# A helical minibinder on the surface of RecX

A phenylalanine on a loop of the target sat where two helices of the binder came together. Beside it ran a target helix bearing leucines, glutamates and a lysine. The target was the regulatory protein RecX, and our starting point was a minibinder of 66 residues.

Target sequence: MKITEIRPAKGKLFEIILENEQKLWLHADLVQSEFLRSGDDLDEDRIADLRRRAAEHRAYEYGLYLLEKRGYSYRELYDKLIAAPNAQEDAVLAALEKLTRYGFVNDALYAEQLARHYVEGKKYGIRRAEYEMRHRGLAQTDIDEALAAYDDAEKISAQLLELLQKKYARYLTDPDDRKATEKVTAALVRRGYSYQEIRYAIEDYYAWLEEVSGDDT

Starting binder: MTLEETVKIMAEAGDPKAKKMVKAYEEYEAAVKAGKYSATEAFHNKMKLNIEAVRVIREYLKRKEQ

Predicted starting complex, target first:
């Protein structure tokens, strides 16, 4: 099968036109490394190999494009790569193996980074952090391992008390205002804290508030 | 393997951009230990380093293909 024309296409792609009017879209890197020229005669086995390698290269380069913007779990990146036009699963898996080999994808490390971000940075409770990490495609075993260090009653209580002092103080002025307490509780449930944790933290908050204001006399 | 481990291997092989990346990772860890960043800042600054490491590794691998 002869190549009748090689012409630039969108981005770094080249359109390889065969004498039967079939087309290959190959990245410039592959055209160069395979030494493809107009007039070359390719057998069917080589055409099939080029299609597979083109699909793998497209998946790999698209994966790198995504990873240059943010981190991904293996599953999240797989879902992005398989959804691309003309994706082939064997090519996507081969690209992911390559990305994992060099450390571009590492779910255990990504779970550790996200757990710290959600718990220490965003002040989420364990339930909310776990929810967010599942939605990033992380496996439950990696999530559980990463969150284990944060499942500490003393750390949770201290973080909740700080949240109440910094963000909810203006809503917690009267311990008998049940509607205000319910609204704050609902907000903290959305942050991933349990009802029991929140109840104890609100009790601690009012005890603290009484101590700092009641000592004036 | 991690990005940081890959960059270290490339630095040991003599790549000047990888050596610069290793130093940047070391400076980041020192800043975290010194309490220089909030947890949110630490996360964002680590992500920026990782993005740059992706670019450095990609460039290294392209040179090795030639």
């Amino acid at each position: 099968m002869k190549i009748t024309e090689i012409r630039p296409a969108k981005g770094k792609l080249f359109e390889i036109i065969l004498e039967n009017e079939q087309k290959l879209w190959l990245h410039a890197d592959l055209v160069q490394s395979e030494f493809l020229r107009s007039g070359d005669d390719l057998d069917e086995d080589r055409i099939a190999d080029l299609r597979r390698r083109a699909a793998e290269h497209r998946a790999y380069e698209y994966g790198l494009y995504l990873l240059e913007k943010r981190g991904y779990s293996y599953r999240e990146l797989y879902d992005k790569l398989i959804a691309a036009p003309n994706a082939q699963e064997d090519a996507v898996l081969a690209a992911l193996e390559k990305l994992t080999r060099y450390g571009f994808v590492n779910d255990a490390l990504y779970a550790e980074q996200l757990a710290r971000h959600y718990v220490e940075g965003k002040k989420y409770g364990i339930r909310r952090a776990e929810y967010e990490m599942r939605h990033r495609g992380l496996a439950q075993t990696d999530i559980d391992e990463a969150l284990a260090a944060y499942d500490d009653a003393e750390k949770i209580s201290a973080q909740l008390l700080e949240l109440l002092q910094k963000k909810y103080a203006r809503y917690l002025t009267d311990p008998d205002d049940r509607k205000a307490t319910e609204k704050v509780t609902a907000a903290l449930v959305r942050r991933g804290y349990s009802y029991q944790e929140i109840r104890y933290a609100i009790e601690d908050y009012y005890a603290w508030l009484e101590e700092v204001s009641g000592d004036d006399t | 393997m991690t990005l940081e481990e890959t960059v270290k291997i490339m630095a040991e092989a003599g790549d000047p951009k990888a050596k610069k990346m290793v130093k940047a990772y070391e400076e980041y860890e020192a800043a975290v230990k010194a309490g220089k960043y909030s947890a949110t800042e630490a996360f964002h600054n680590k992500m920026k380093l990782n993005i740059e490491a992706v670019r450095v590794i990609r460039e290294y691998l392209k040179r090795k293909e030639q």

Every structure and binding effect here was inferred by computation, and none was observed in an experiment.

That phenylalanine was RecX Phe104, and the binder's Leu3, Val54 and Ile57 gathered around it. In each trial a script made one swap in the best design so far, which we'll call the parent.

## Around Phe104 and the neighbouring helices

The first trial, V54T, was predicted to destabilize the complex. Val54, on the binder's third helix, rested against target Phe104. Threonine kept that contact, although binder Ile51 lost its packing with target Lys69. Valine and threonine have nearly the same shape, so the likely cost was a hydroxyl in greasy surroundings. Valine stayed.

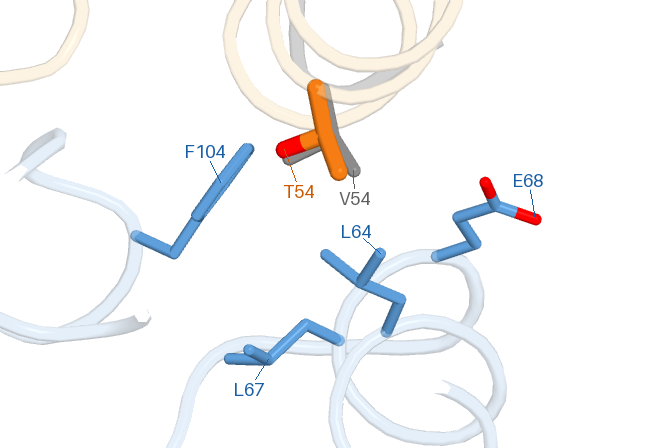
V54T, with the old side chain in gray, the new one in orange, and target Leu64, Leu67, Glu68 and Phe104 in blue. Here and below, any dashes link polar atoms that lie close in one sampled model; some don't hold up in repeat predictions, and the text doesn't count them.

With L3V, the prediction was a strongly destabilized complex. Leu3, on the binder's first helix, had covered target Gly103 and Phe104, and the valine version could not be placed reliably. The shorter side chain may have failed to reach the loop.

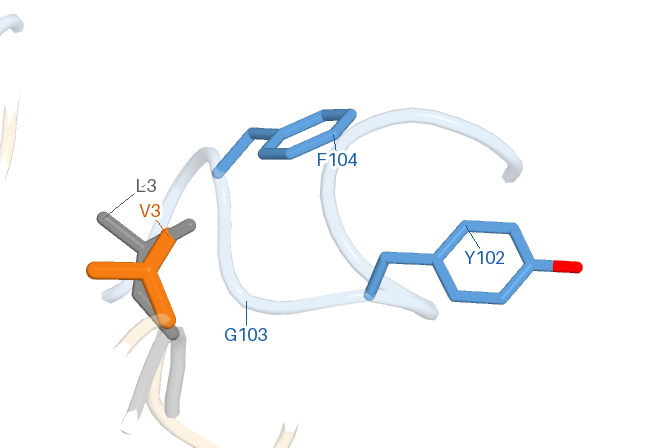
L3V beside target Tyr102, Gly103 and Phe104.

A39T was predicted to destabilize the complex greatly. Ala39, early in the binder's third helix, sat against target Glu120, and threonine touched Gly121 as well. The contacts alone did not explain the loss. Perhaps the spot was too tight for a branched side chain.

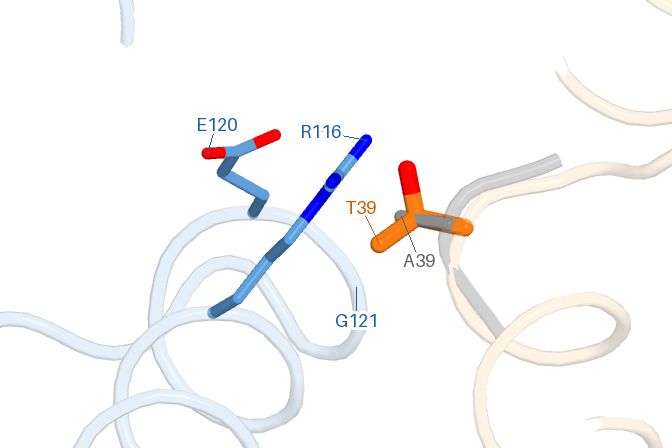
A39T with target Arg116, Glu120 and Gly121.

For T2Y, a large destabilization was predicted. Thr2, in the binder's opening loop, had leaned on target Leu109. With tyrosine no dependable arrangement emerged, possibly because the ring needed too much room. The starting design remained the parent.

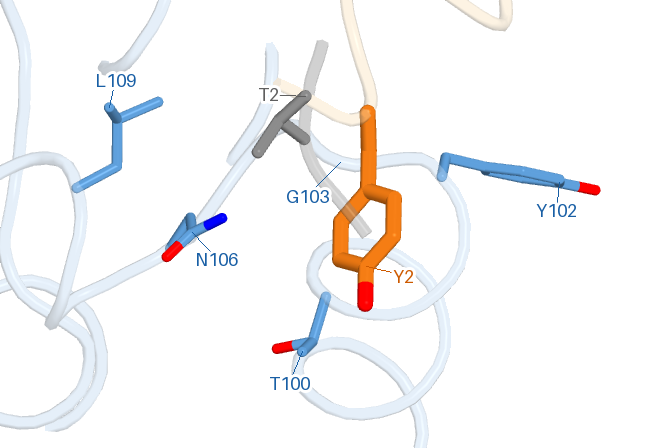
T2Y near target Gly103, Asn106 and Leu109.

I51R was predicted to stabilize the complex substantially, and it became the parent. Midway along the third helix, arginine lay against target Glu68 and Lys69, just as isoleucine had. A turn away, binder Val54 gained contact with target Leu67 and Glu68. A flexible, positive side chain plausibly suited this polar edge and let the helix settle closer, though binder Arg51 formed no salt bridge.

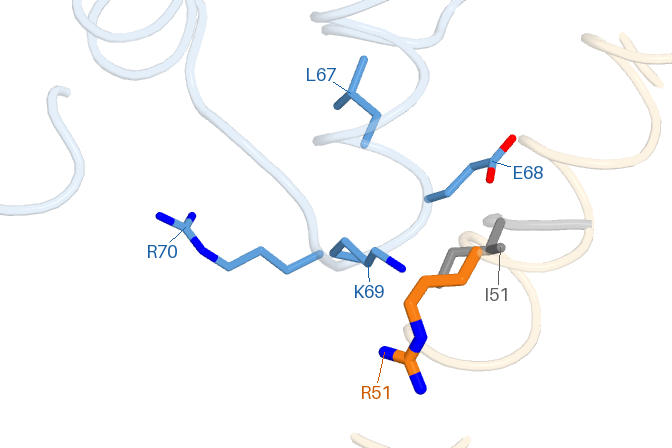
I51R alongside target Leu67, Glu68, Lys69 and Arg70.

On that parent, M1E was predicted to destabilize the complex severely and was dropped. The binder's terminal methionine had contacted target Gly103 and used its backbone to hydrogen-bond with target Asn106. Glutamate only grazed those residues, along with target Thr100 and Arg101. Its charge may have drawn the terminus toward water.

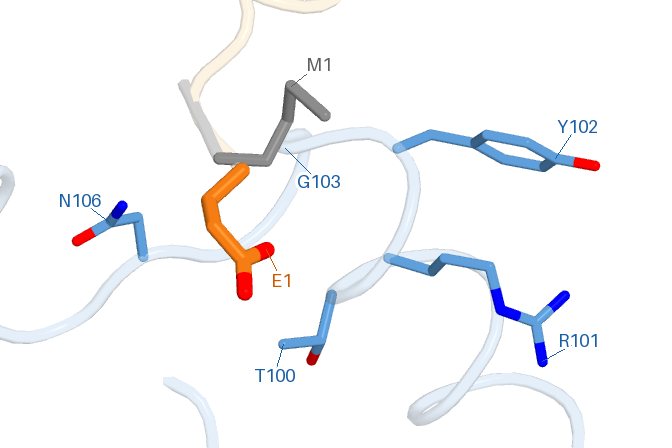
M1E with target Thr100, Arg101, Gly103 and Asn106.

L3H sharply destabilized the modelled complex. Where leucine had covered target Gly103 and Phe104, histidine left the binder's placement uncertain. Together with the valine result, this suggested that the position needed both leucine's reach and its nonpolar character.

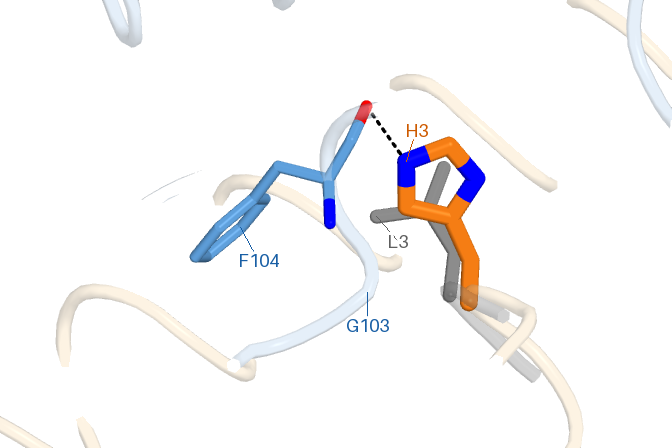
L3H next to target Gly103 and Phe104.

For V54L, the predicted destabilization was large. Binder Val54 now nestled among target Leu67, Glu68 and Phe104, and leucine gave no credible bound structure. Threonine had changed the polarity and leucine the size, so this space seemed to call for something small and hydrophobic.

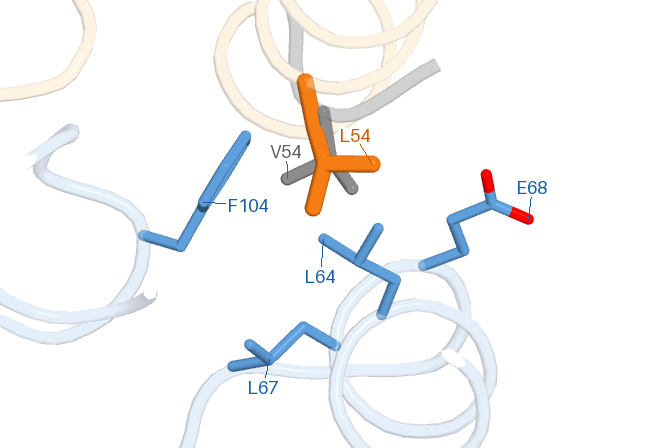
V54L among target Leu64, Leu67, Glu68 and Phe104.

I57V was predicted to stabilize the complex and was carried forward with I51R. One carbon smaller, valine preserved this third-helix contact with target Phe104. Elsewhere, binder Leu3 gained a hydrogen bond between its backbone and that of target Gly103, and binder Glu65 no longer sat near the like charge of target Asp29. Trimming the side chain may have let the binder seat more snugly against the loop.

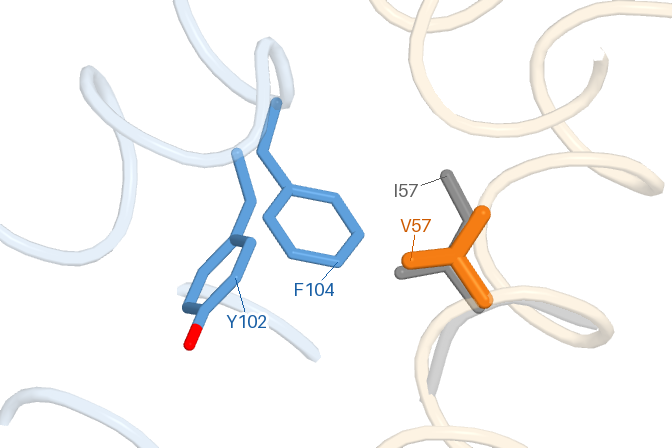
I57V beside target Tyr102 and Phe104.

## The rim near target Gln113 and the binder's outer surface

T40D left the predicted stability essentially unchanged, so the parent stood. Thr40, on the binder's third helix, only brushed target Gly121, and aspartate brushed both Gly121 and His117. Such glancing contact probably left the new charge in water.

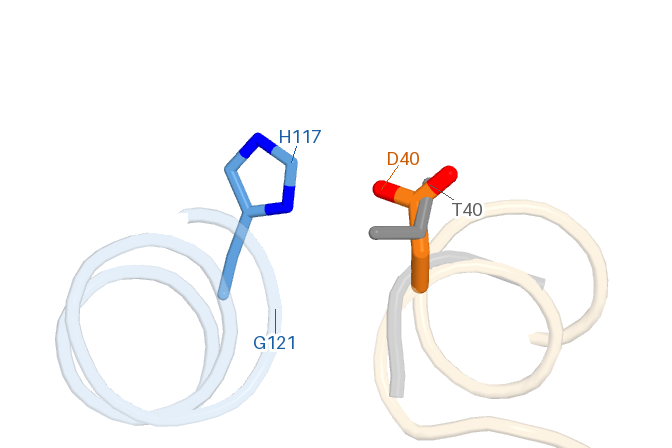
T40D with target His117 and Gly121.

M47Q was predicted to be about neutral and was not kept. On the third helix, methionine's packing against target Gln113 gave way to a hydrogen bond with it. Binder Arg51 also reached target Arg70, and binder Arg55 hydrogen-bonded to the backbone of target Glu68. These gains may merely have offset the lost packing, since polar groups give up bonds to water when they pair.

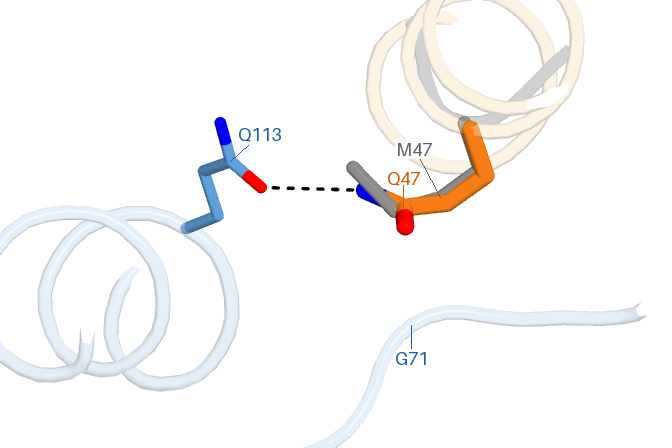
M47Q near target Gly71 and Gln113.

The charge reversal K20E made no appreciable difference to the prediction. On the binder's second helix, neither lysine nor glutamate held any lasting contact with RecX.

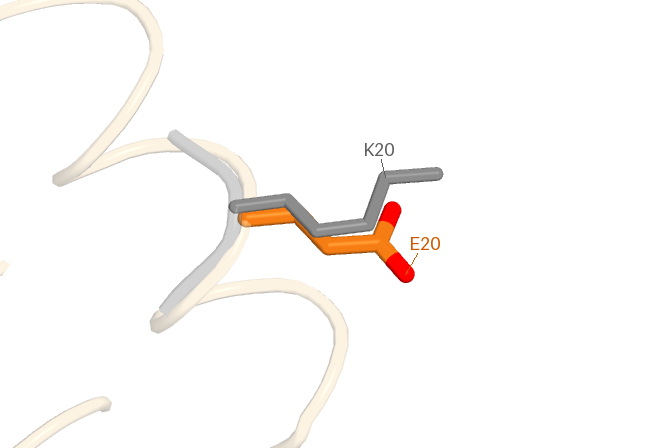
K20E, with no target residue close enough to be drawn.

K46R was predicted neither to stabilize nor to destabilize the complex. Both side chains skimmed target Gln113 from the third helix, and both carried the same charge.

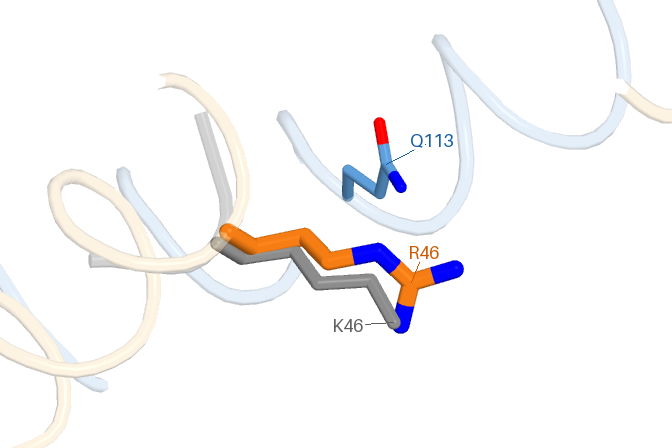
K46R beside target Gln113.

With K48A, computed stability again held level. Lys48 belonged to the binder's third helix but did not consistently engage the target, nor did alanine, so there was presumably little to lose.

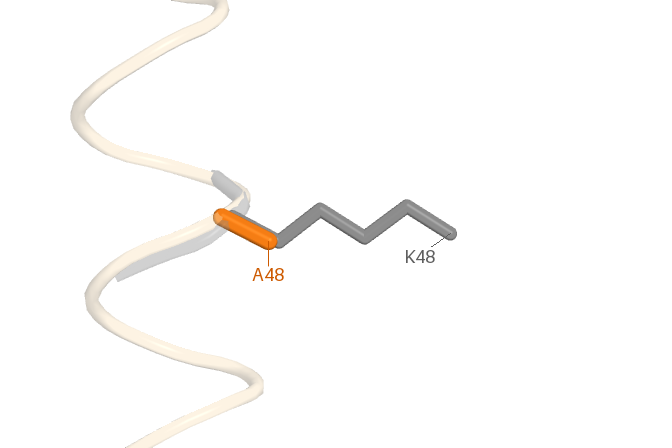
K48A, with no target residue within drawing range.

V32E was predicted to leave the complex about as stable as before, and like the other neutral swaps it was set aside. Valine, on the second helix, had scarcely reached target Arg116, whereas glutamate formed a salt bridge with it. An exposed ion pair often earns little because water competes for both partners, which may have happened here.

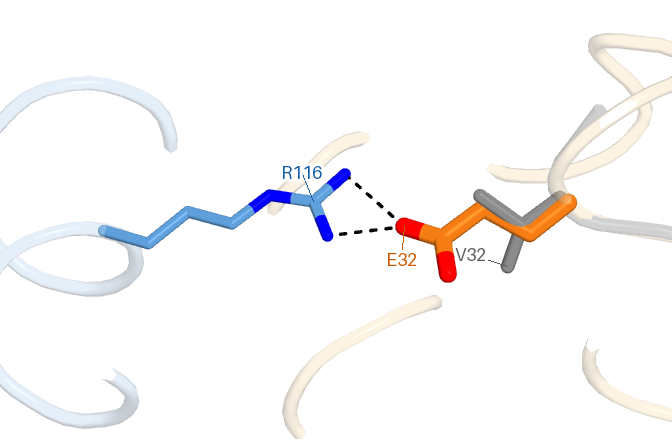
V32E and target Arg116.

## Where the third helix met target Phe104 and Glu68

V57Q was predicted to destabilize the complex markedly. Valine had rested on target Phe104, and the glutamine version found no convincing position. Isoleucine and valine had both offered that ring a hydrocarbon surface, which a longer, polar amide probably could not replace.

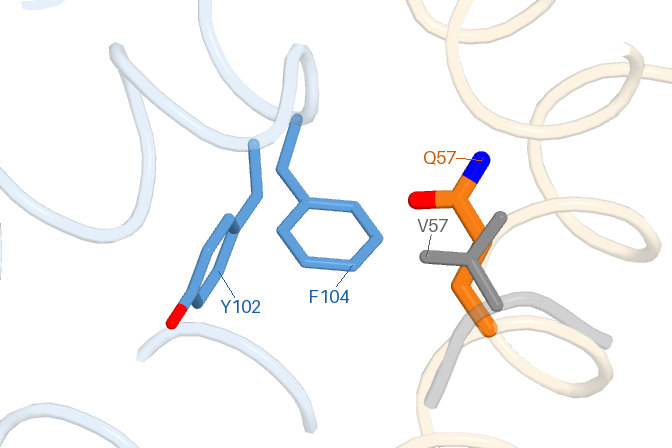
V57Q with target Tyr102 and Phe104.

R51W brought a steep predicted destabilization. Arginine had stretched along target Glu68 and Lys69, but with tryptophan the binding arrangement was unresolved. Since isoleucine also fared worse than arginine, this edge seemed to prefer flexibility and positive charge over hydrophobic bulk.

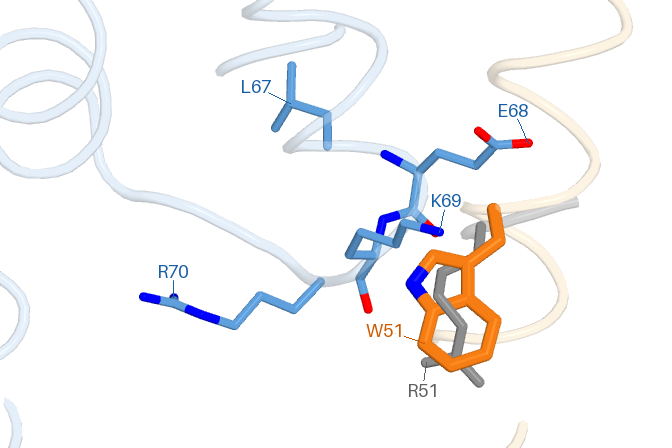
R51W alongside target Leu67, Glu68, Lys69 and Arg70.

## The interface as a whole

The best design carried I51R and I57V, and its complex was predicted to be far more stable than the starting one.

Final binder: MTLEETVKIMAEAGDPKAKKMVKAYEEYEAAVKAGKYSATEAFHNKMKLNREAVRVVREYLKRKEQ

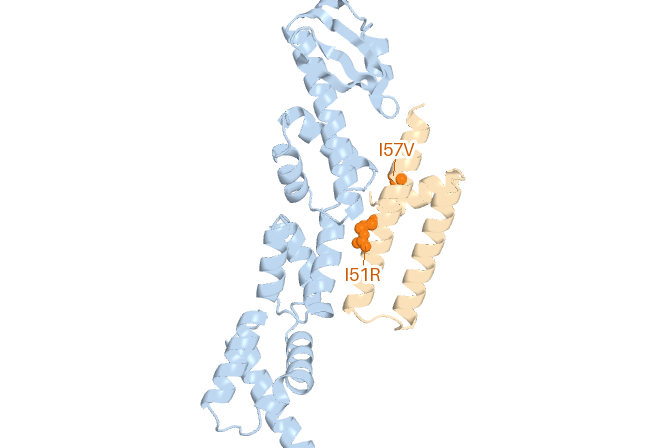
The final complex, with the target pale blue, the binder pale orange, and the side chains changed by I51R and I57V as orange spheres.

So what did RecX want? Around target Phe104, the predictions favored closely fitted aliphatic side chains: leucine at binder position 3 and valines at 54 and 57. Beside target Glu68 and Lys69, they favored arginine at 51. They also preferred the binder's original Met1, Thr2 and Ala39 to the one alternative tried at each.

Other contacts persisted but were never tested. Binder Arg58 formed salt bridges with target Glu61 and Glu68, binder Phe43 lay against target Gln113, Leu114 and His117, and binder Thr6 and Leu61 engaged target Tyr102.

New polar contacts at the rim brought no clear predicted gain. Above all, the predictions favored keeping polar side chains away from target Phe104, extra bulk out of binder positions 2, 39 and 54, tryptophan out of 51, and glutamate off the first residue.